Q: What is the target, and where does the binder meet it?

A: It is a chitin-binding type-2 domain-containing protein from Decapoda, possibly just one domain of it. The binder, an antibody Fv, is modelled against a patch where tryptophan and other hydrophobic side chains lie among acidic ones. All structures and binding outcomes here are computer predictions, not measurements.

Q: These are the starting sequences, numbered sequentially along each chain rather than by an antibody scheme.

Target: MKWSIVLVAVSLAVASGQTGKQCAADISAKCPPPGIGTEPVFFEVPEHCSQYCECSNGIAWLFVCARGTLWDTWIEECIADYLVDCGSRPNP

Starting design: VH: QVQLVQSGAEVKKPGASVKVSCKGSGYTFTDYFMHWVRQAPGQRLEWIGEIRPSRGKAKYNQKFKGRVTLTVDISASTAYMELSSLRSEDTAVYYCARFDVDLDSGFRVDIWGQGTLVTVSS VL: DVVMTQSPLSLPVTPGEPASISCRSSQSLSPSKAGFRLNWYLQKPGQSPQLLIYGASNRFSGVPDRFSGSGSGTDFTLKISRVEAEDVGVYYCMQLGKKPATFGQGTKVEIK

Co-folded model of the target and the binder:
């Protein structure tokens, strides 16, 4: 059985990944302007496969995947590390 | 048992829109992404985009920017692809295909619909 | 976009003999620990594509063991150890490493 039900707990994912730090300014510049009904926008962090950026009100905020997971740029989620293609992103 | 059944062939004039349906059965619809792919006569397969039914979130090949819309109706286990502002070069067979990110290995686009021929002619 | 280049584009074979199809990507596909995001498909005449190999080397359920996949980085190969009449059609590789997903131009396998 797939774990679709756990993904409904959006508040837990935000809490566990939130750092309170902004991503690099050039990433924030790519965020769409604030708006109603805008789909979530994510960016990879070139220096870390375990990190990602999420836009909120025109600013890209830094998140860290939970231990044992990495940011998958295709799925746009933190998934089990052995499934993730990091590409050129280091996984220190 | 696992099936994707698409709507029938369509003939359209340039500038019109087409909406192709893809009904899934024999599996839990919300557990898989749905990909859309087309094949113009004599051309390679071309990825249009994907939609995650559980979130209604779609991603598109930039080539189709602004002309394609992917949607789902979870209660009907059906995905839809709408392509607007049709041109003659949009004449192709359009496929839906199920996408699985299984824990075993690589991404699988495993089960394909039968295809829907869309013909765009004056 | 990642360009996938197949060779040969046409492959006439004698039944019972082996066949080999190459697929090369314009960019290196990075592996996960679970493998590469590269699939192989067969499209028989008048039919939709059917999955043969996923993760570069994993045979999909119900696919005969005469089909095998291998490769890494930019170079991938599909082999058919003994071609049968039912194997005719067009073979495609597909990469899912980077969006948009892209396919090779196809290899038409036919009985000579």
């Amino acid at each position: 059985m797939k774990w679709s039900i756990v993904l409904v707990a959006v508040s837990l994912a935000v809490a566990s990944g939130q750092t309170g730090k902004q991503c690099a300014a050039d990433i924030s510049a790519k965020c769409p302007p604030p708006g109603i009904g805008t789909e979530p926008v994510f960016f990879e962090v070139p220096e870390h496969c375990s990190q990602y950026c999420e836009c909120s009100n025109g600013i890209a905020w830094l998140f860290v995947c939970a231990r044992g997971t990495l940011w998958d740029t295709w799925i746009e989620e933190c998934i089990a590390d052995y499934l993730v293609d990091c590409g050129s992103r280091p996984n220190p | 048992q696992v099936q994707l059944v698409q709507s029938g062939a369509e003939v359209k004039k340039p500038g019109a829109s087409v909406k192709v349906s893809c009904k899934g059965s024999g599996y839990t619809f919300t557990d898989y992404f749905m990909h859309w792919v087309r094949q113009a006569p004599g051309q390679r397969l071309e990825w249009i985009g994907e939609i995650r039914p559980s979130r209604g979130k779609a991603k598109y090949n930039q080539k189709f920017k602004g002309r394609v819309t992917l949607t789902v109706d979870i209660s009907a286990s059906t995905a839809y692809m709408e392509l607007s502002s049709l041109r003659s070069e949009d004449t192709a067979v359009y496929y839906c295909a199920r996408f699985d990110v299984d824990l075993d290995s690589g991404f699988r686009v495993d089960i394909w619909g039968q295809g829907t021929l869309v013909t765009v002619s004056s | 976009d990642v360009v996938m280049t197949q060779s040969p584009l046409s492959l006439p074979v004698t039944p019972g003999e082996p066949a080999s199809i190459s697929c090369r990507s314009s960019q290196s596909l990075s592996p996960s620990k679970a493998g590469f995001r590269l699939n192989w498909y067969l499209q028989k005449p008048g039919q939709s594509p059917q999955l043969l190999i996923y993760g570069a080397s994993n045979r999909f359920s119900g696919v005969p063991d005469r089909f095998s996949g291998s490769g890494s980085g930019t170079d991938f190969t599909l082999k058919i150890s003994r071609v049968e009449a039912e194997d005719v059609g067009v073979y495609y590789c597909m990469q899912l490493g980077k969006k948009p997903a892209t396919f090779g131009q196809g290899t038409k396998v036919e009985i000579k």

What does VH Lys57His/VL Lys99Tyr do?

A: Computed binding goes down. VH Lys57 in CDR-H2 only grazes target Glu39 and Pro40, while VL Lys99 in CDR-L3 lies against target Trp74 and hydrogen-bonds to its backbone. The candidate cannot be placed reliably, so its contacts are unknown and neither edit can be singled out.

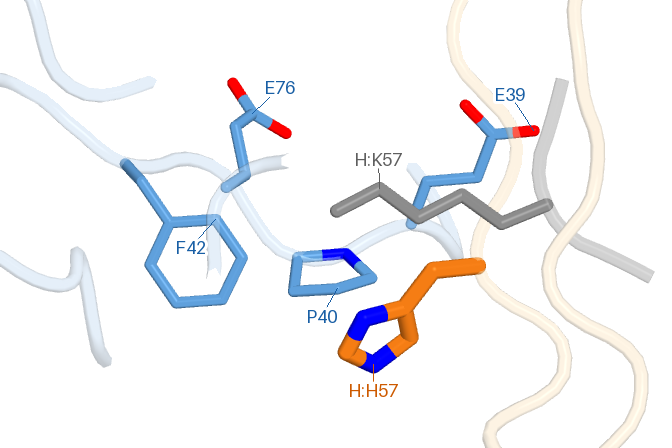
VH Lys57His near target Glu39, Pro40, Phe42 and Glu76, with the old side chain gray, the new one orange and target residues blue. These views use one predicted model apiece and draw its polar contacts as dashes; the discussion ignores those that don't recur across predictions.

Q: What about VH Asp31Gln/Tyr32Trp in CDR-H1?

A: Predicted affinity is about unchanged, so the starting design stays. Both original residues rest against target Lys2. In the candidate's shifted pose, VH Gln31 has no consistent partner, VH Trp32 brushes target Val6, and VH Asp100 loses its salt bridge to Lys2. This suggests that the Lys2 contacts contribute little.

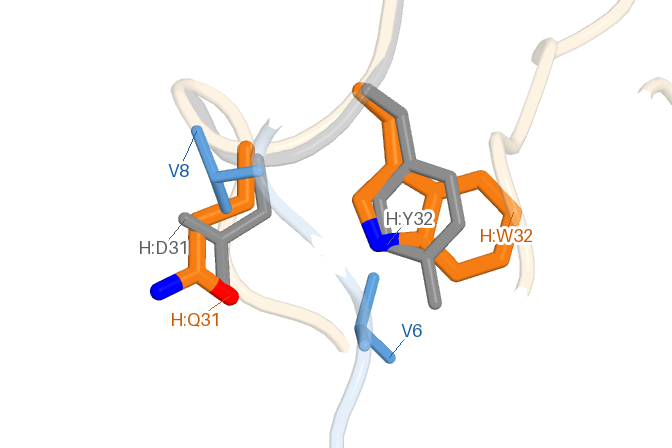
VH Asp31Gln/Tyr32Trp near target Val6 and Val8, with the old binder overlaid on the new pose.

Q: And VL Lys33Tyr in CDR-L1?

A: Computed binding holds roughly level, and the edit is not kept. Tyrosine retains lysine's packing and backbone-to-backbone hydrogen bond with target Tyr82, a bond that needs no particular side chain. It also reaches target Leu83, while the salt bridge from VH Asp100 to target Lys2 disappears.

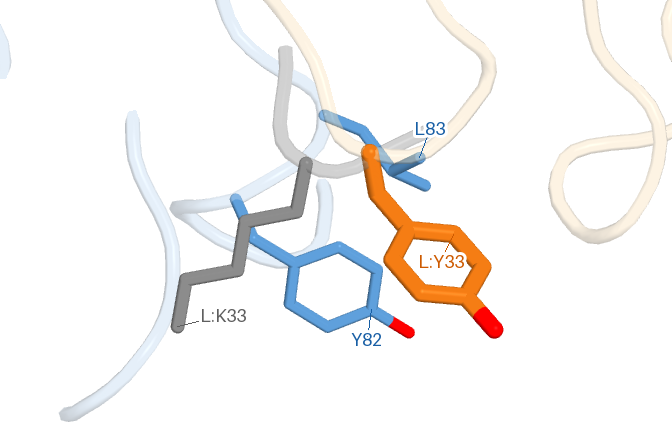
VL Lys33Tyr beside target Tyr82 and Leu83, with the old binder overlaid on the new pose.

Q: How does VH Lys59Tyr/VL Lys99Leu fare?

A: It is a poorer predicted binder. VH Lys59 in CDR-H2 forms a salt bridge with target Glu76, which tyrosine cannot do, and a leucine side chain cannot replace VL Lys99's hydrogen bond to target Trp74. Either loss could matter, but no dependable pose emerges to check.

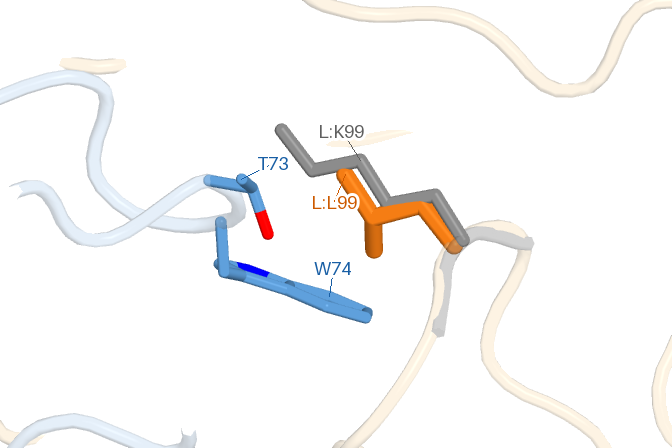
VL Lys99Leu overlaid on the earlier pose, near target Thr73 and Trp74.

Q: What happens with VL Lys33Asp/Arg37Asn, both in CDR-L1?

A: Predicted affinity falls. VL Lys33 contacts target Tyr82, while VL Arg37 forms a salt bridge with target Asp72, hydrogen-bonds to the Leu83 backbone and leans on Asp85. The new placement is uncertain, but removing positive charges and adding a negative one plausibly suits this acidic surface poorly.

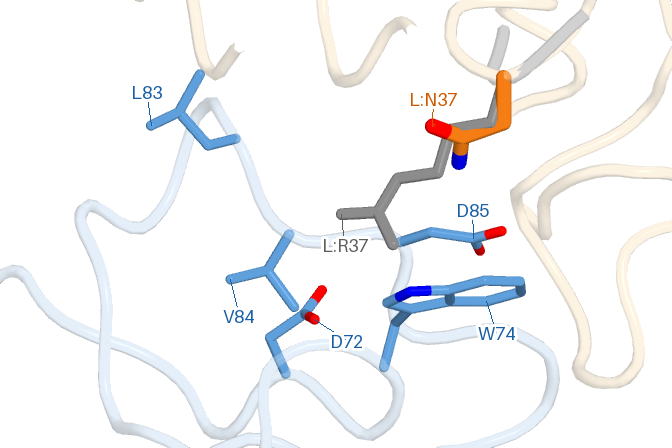
VL Arg37Asn overlaid on the earlier pose, near target Asp72, Trp74, Leu83 and Asp85.

Q: And VH His35Arg/VL Arg37His?

A: This candidate is predicted to bind worse. VH His35 in CDR-H1 only skims target Trp74, and arginine may be hard to fit there. At VL 37, a shorter, mostly neutral histidine is unlikely to preserve the salt bridge to target Asp72. Both ideas are inferences, since the pose is unresolved.

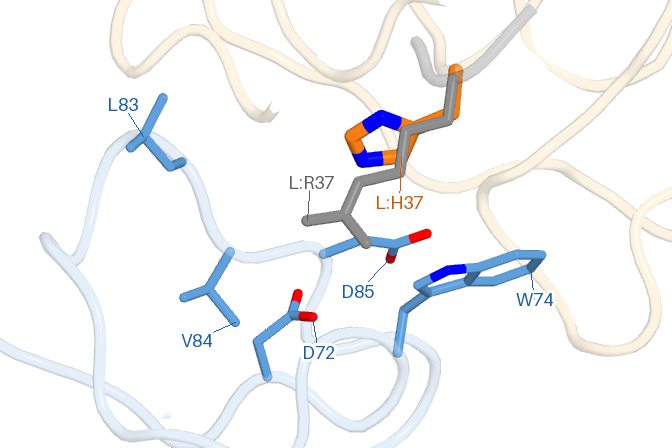
VL Arg37His overlaid on the earlier pose, near target Asp72, Trp74, Leu83 and Asp85.

Q: What does VL Gly97Lys in CDR-L3 do?

A: Computed binding goes up, making this the best design so far. Glycine makes only glancing contact with target Trp74 and Asp85, whereas lysine has the length and charge to form a salt bridge with Asp85. VL Ser30 also gains a hydrogen bond to that aspartate, although VH Trp47 loses its packing against Trp74. Engaging Asp85 probably explains the gain.

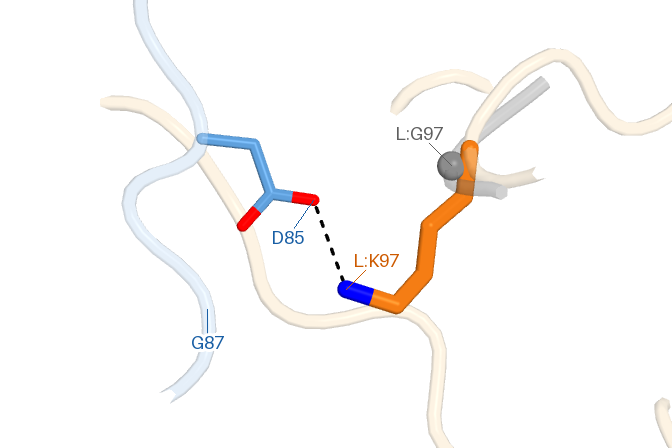
VL Gly97Lys beside target Asp85 and Gly87.

Q: On that design, what about VH Lys59Asn/VL Arg37Leu?

A: Predicted affinity falls steeply. The edits remove the charges that pair with target Glu76 and Asp72, and leucine's side chain cannot hydrogen-bond to the target Leu83 backbone. These losses are a likely cause, though the candidate has no trustworthy pose.

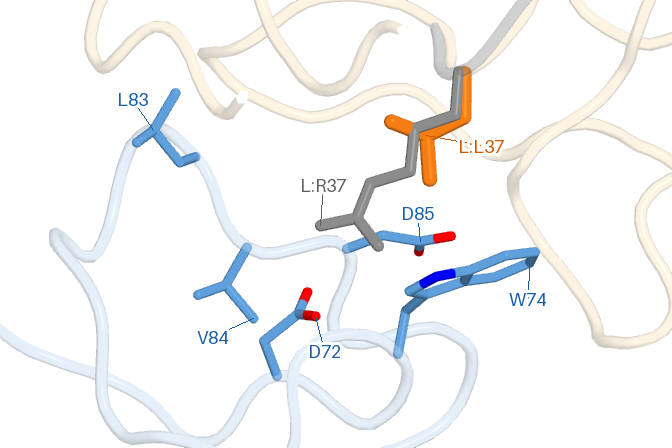
VL Arg37Leu overlaid on the earlier pose, near target Asp72, Trp74, Leu83 and Asp85.

Q: How does VL Lys97Asn/Lys99Pro compare?

A: The pair is computed to be unfavorable. VL Asn97 only brushes target Trp74 and Asp85, giving up the salt bridge. VL Pro99 still lies against Trp74 but lacks the hydrogen bond to its backbone. VH Lys59 picks up such a bond, while VL Ala34 loses a backbone bond to target Tyr82. The losses apparently outweigh the replacement.

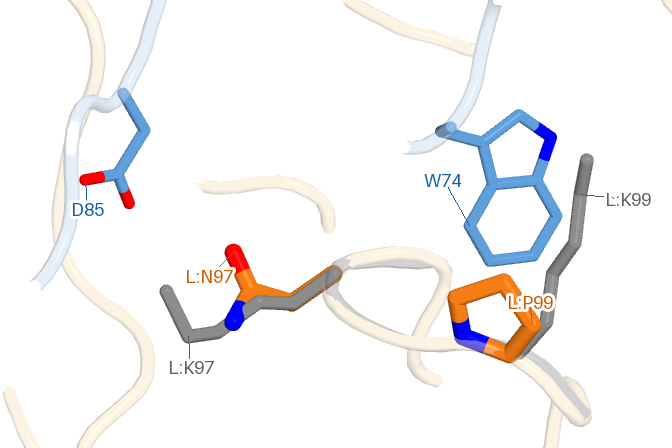
VL Lys97Asn/Lys99Pro near target Trp74 and Asp85, with the old binder overlaid on the new pose.

Q: And VL Arg37Glu/Lys97Gln?

A: It is a far poorer predicted binder. The original residues pair with target Asp72 and Asp85. Glutamate would be expected to repel the first, and glutamine offers no charge to the second, but the new arrangement cannot be predicted with confidence.

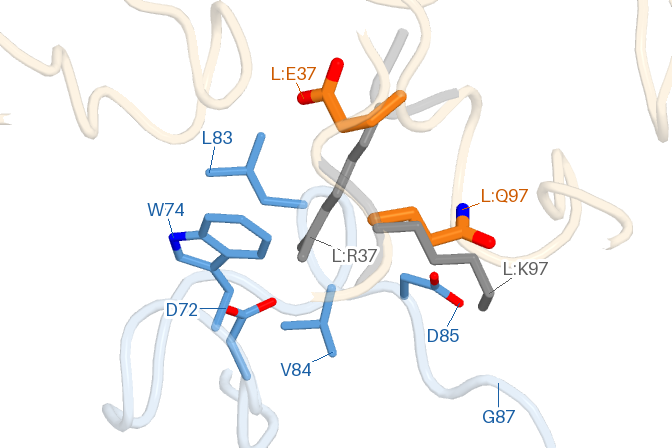
VL Arg37Glu/Lys97Gln overlaid on the earlier pose, near target Asp72, Trp74, Leu83 and Asp85.

Q: What comes of VL Pro31Ile/Lys33Gly in CDR-L1?

A: Predicted affinity rises, and both edits join the best design so far. Where proline hardly reaches target Asp85, isoleucine settles against both Leu83 and Asp85. Glycine gives up the backbone bond to target Tyr82, keeping faint contact with it and Val84.

VL Ser32 trades packing against target Leu83 and Val84 for a backbone bond with Val84, and VL Ser30 loses its bond to Asp85. Farther away, VH Arg55 gains contact with target Phe42, and VH Lys57 bonds to the target Pro40 backbone. Removing proline and adding glycine may let the loop resettle, but neither edit can take the credit alone.

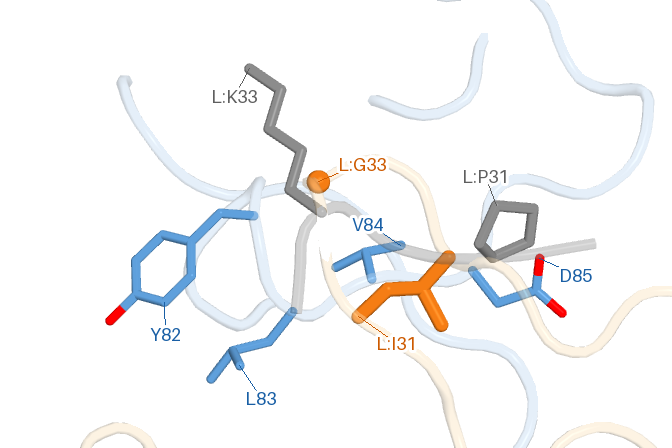
VL Pro31Ile/Lys33Gly beside target Tyr82, Leu83, Val84 and Asp85.

Q: What about VH Arg55Ser/Phe107Trp?

A: Computed binding goes down sharply. VH Arg55 in CDR-H2 lies against target Pro40 and Phe42 and pairs with Glu77, while serine makes no lasting contact. In CDR-H3, tryptophan keeps phenylalanine's contacts with target Trp74 and Ile75 and adds Asp72. Meanwhile, VL Ile31 loses contact with target Asp85, and VL Ser32 loses a bond to the target Cys86 backbone. Lost packing at VH 55, crowding by the larger ring, or both could be responsible.

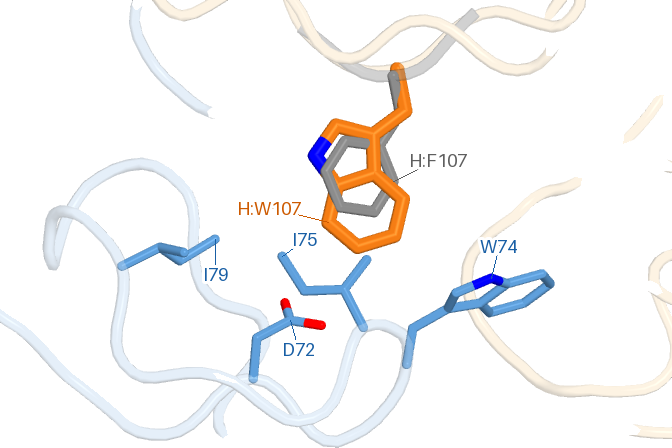
VH Phe107Trp near target Asp72, Trp74, Ile75 and Ile79, with the old binder overlaid on the new pose.

Q: What does VH Lys59Tyr do by itself?

A: The candidate is predicted to bind worse. The salt bridge to target Glu76 disappears, tyrosine finds no stable partner, and VL Ser32 loses its bond to target Cys86. Because the edit stands alone, it supports a preference for positive charge here.

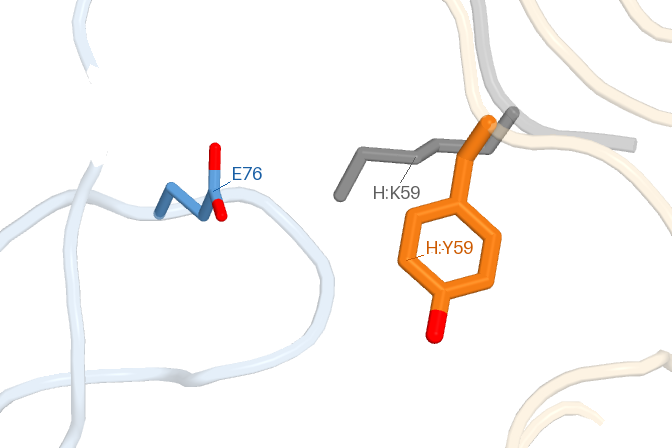
VH Lys59Tyr beside target Glu76.

Q: And VH Arg55Tyr/Ser105Gly?

A: The pair is computed to be favorable and is carried forward. VH Tyr55 stays against target Pro40 but gives up Phe42 and the Glu77 salt bridge, so that bridge appears dispensable. At VH 105 in CDR-H3, neither serine nor glycine consistently touches the target. An aromatic ring can sit well against proline, but the contacts do not clearly explain the gain or say which edit supplies it.

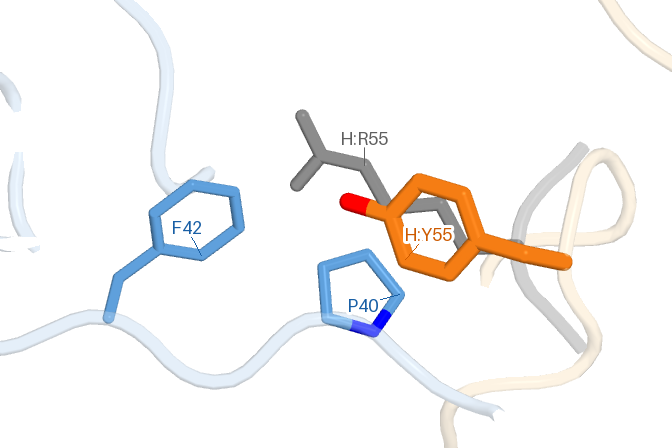
VH Arg55Tyr near target Pro40 and Phe42, with the old binder overlaid on the new pose.

Q: How about VH Leu103Met in CDR-H3?

A: Predicted affinity stays about the same, so leucine remains. Methionine keeps the backbone hydrogen bond to target Tyr82 but loses leucine's packing against target Trp3 and Val8, suggesting that this packing adds little.

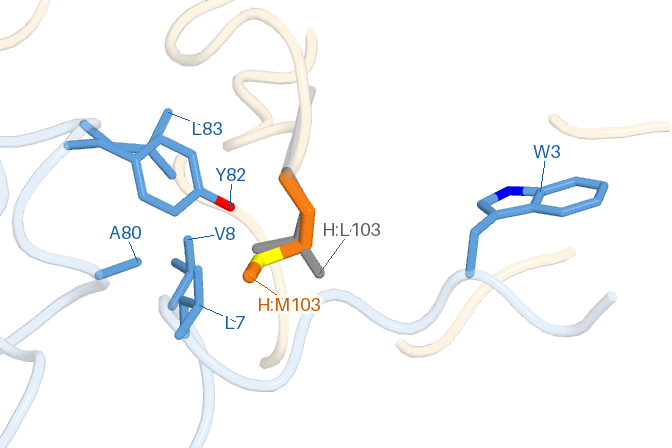
VH Leu103Met near target Trp3, Val8, Tyr82 and Leu83.

Q: Which design comes out best overall?

A: It carries VH Arg55Tyr/Ser105Gly and VL Pro31Ile/Lys33Gly/Gly97Lys. It is a far better predicted binder than the start, with a confidently modelled interface.

Final design: VH: QVQLVQSGAEVKKPGASVKVSCKGSGYTFTDYFMHWVRQAPGQRLEWIGEIRPSYGKAKYNQKFKGRVTLTVDISASTAYMELSSLRSEDTAVYYCARFDVDLDGGFRVDIWGQGTLVTVSS VL: DVVMTQSPLSLPVTPGEPASISCRSSQSLSISGAGFRLNWYLQKPGQSPQLLIYGASNRFSGVPDRFSGSGSGTDFTLKISRVEAEDVGVYYCMQLKKKPATFGQGTKVEIK

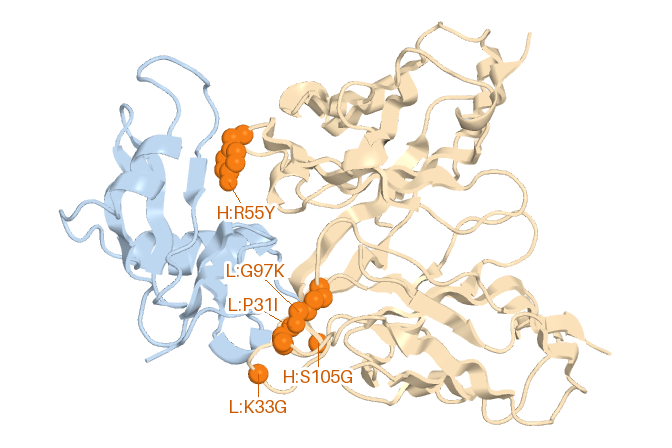
The whole final complex, with the target pale blue, the binder pale orange and side chains that differ from the start as orange spheres.

Q: What does this target want from a binder?

A: The predictions favor a hydrophobic center surrounded by positive charges. Target Trp74 and Ile75 are covered by VH Phe33, Phe99 and Phe107 and by VL Leu96 and Lys99, with hydrogen bonds from VH Glu50, VH Arg52 and VL Lys99. Around them, VL Arg37 pairs with target Asp72, VL Lys97 with Asp85, VH Lys57 and Lys59 with Glu76, and VH Arg52 with Glu77.

Single edits support lysine at VL 97 and VH 59. Every candidate replacing VL Arg37 or Lys99 is predicted to bind worse, though each includes another edit. Hydrophobic VL Ile31 with flexible Gly33, and aromatic VH Tyr55 with Gly105, are favored as pairs, while contacts with target Lys2, Trp3 and Val8 seem to matter little.

The predictions argue against shrinking VH 55 while enlarging VH 107, and above all against neutralizing or reversing the charges at VL 37, VL 97 and VH 59.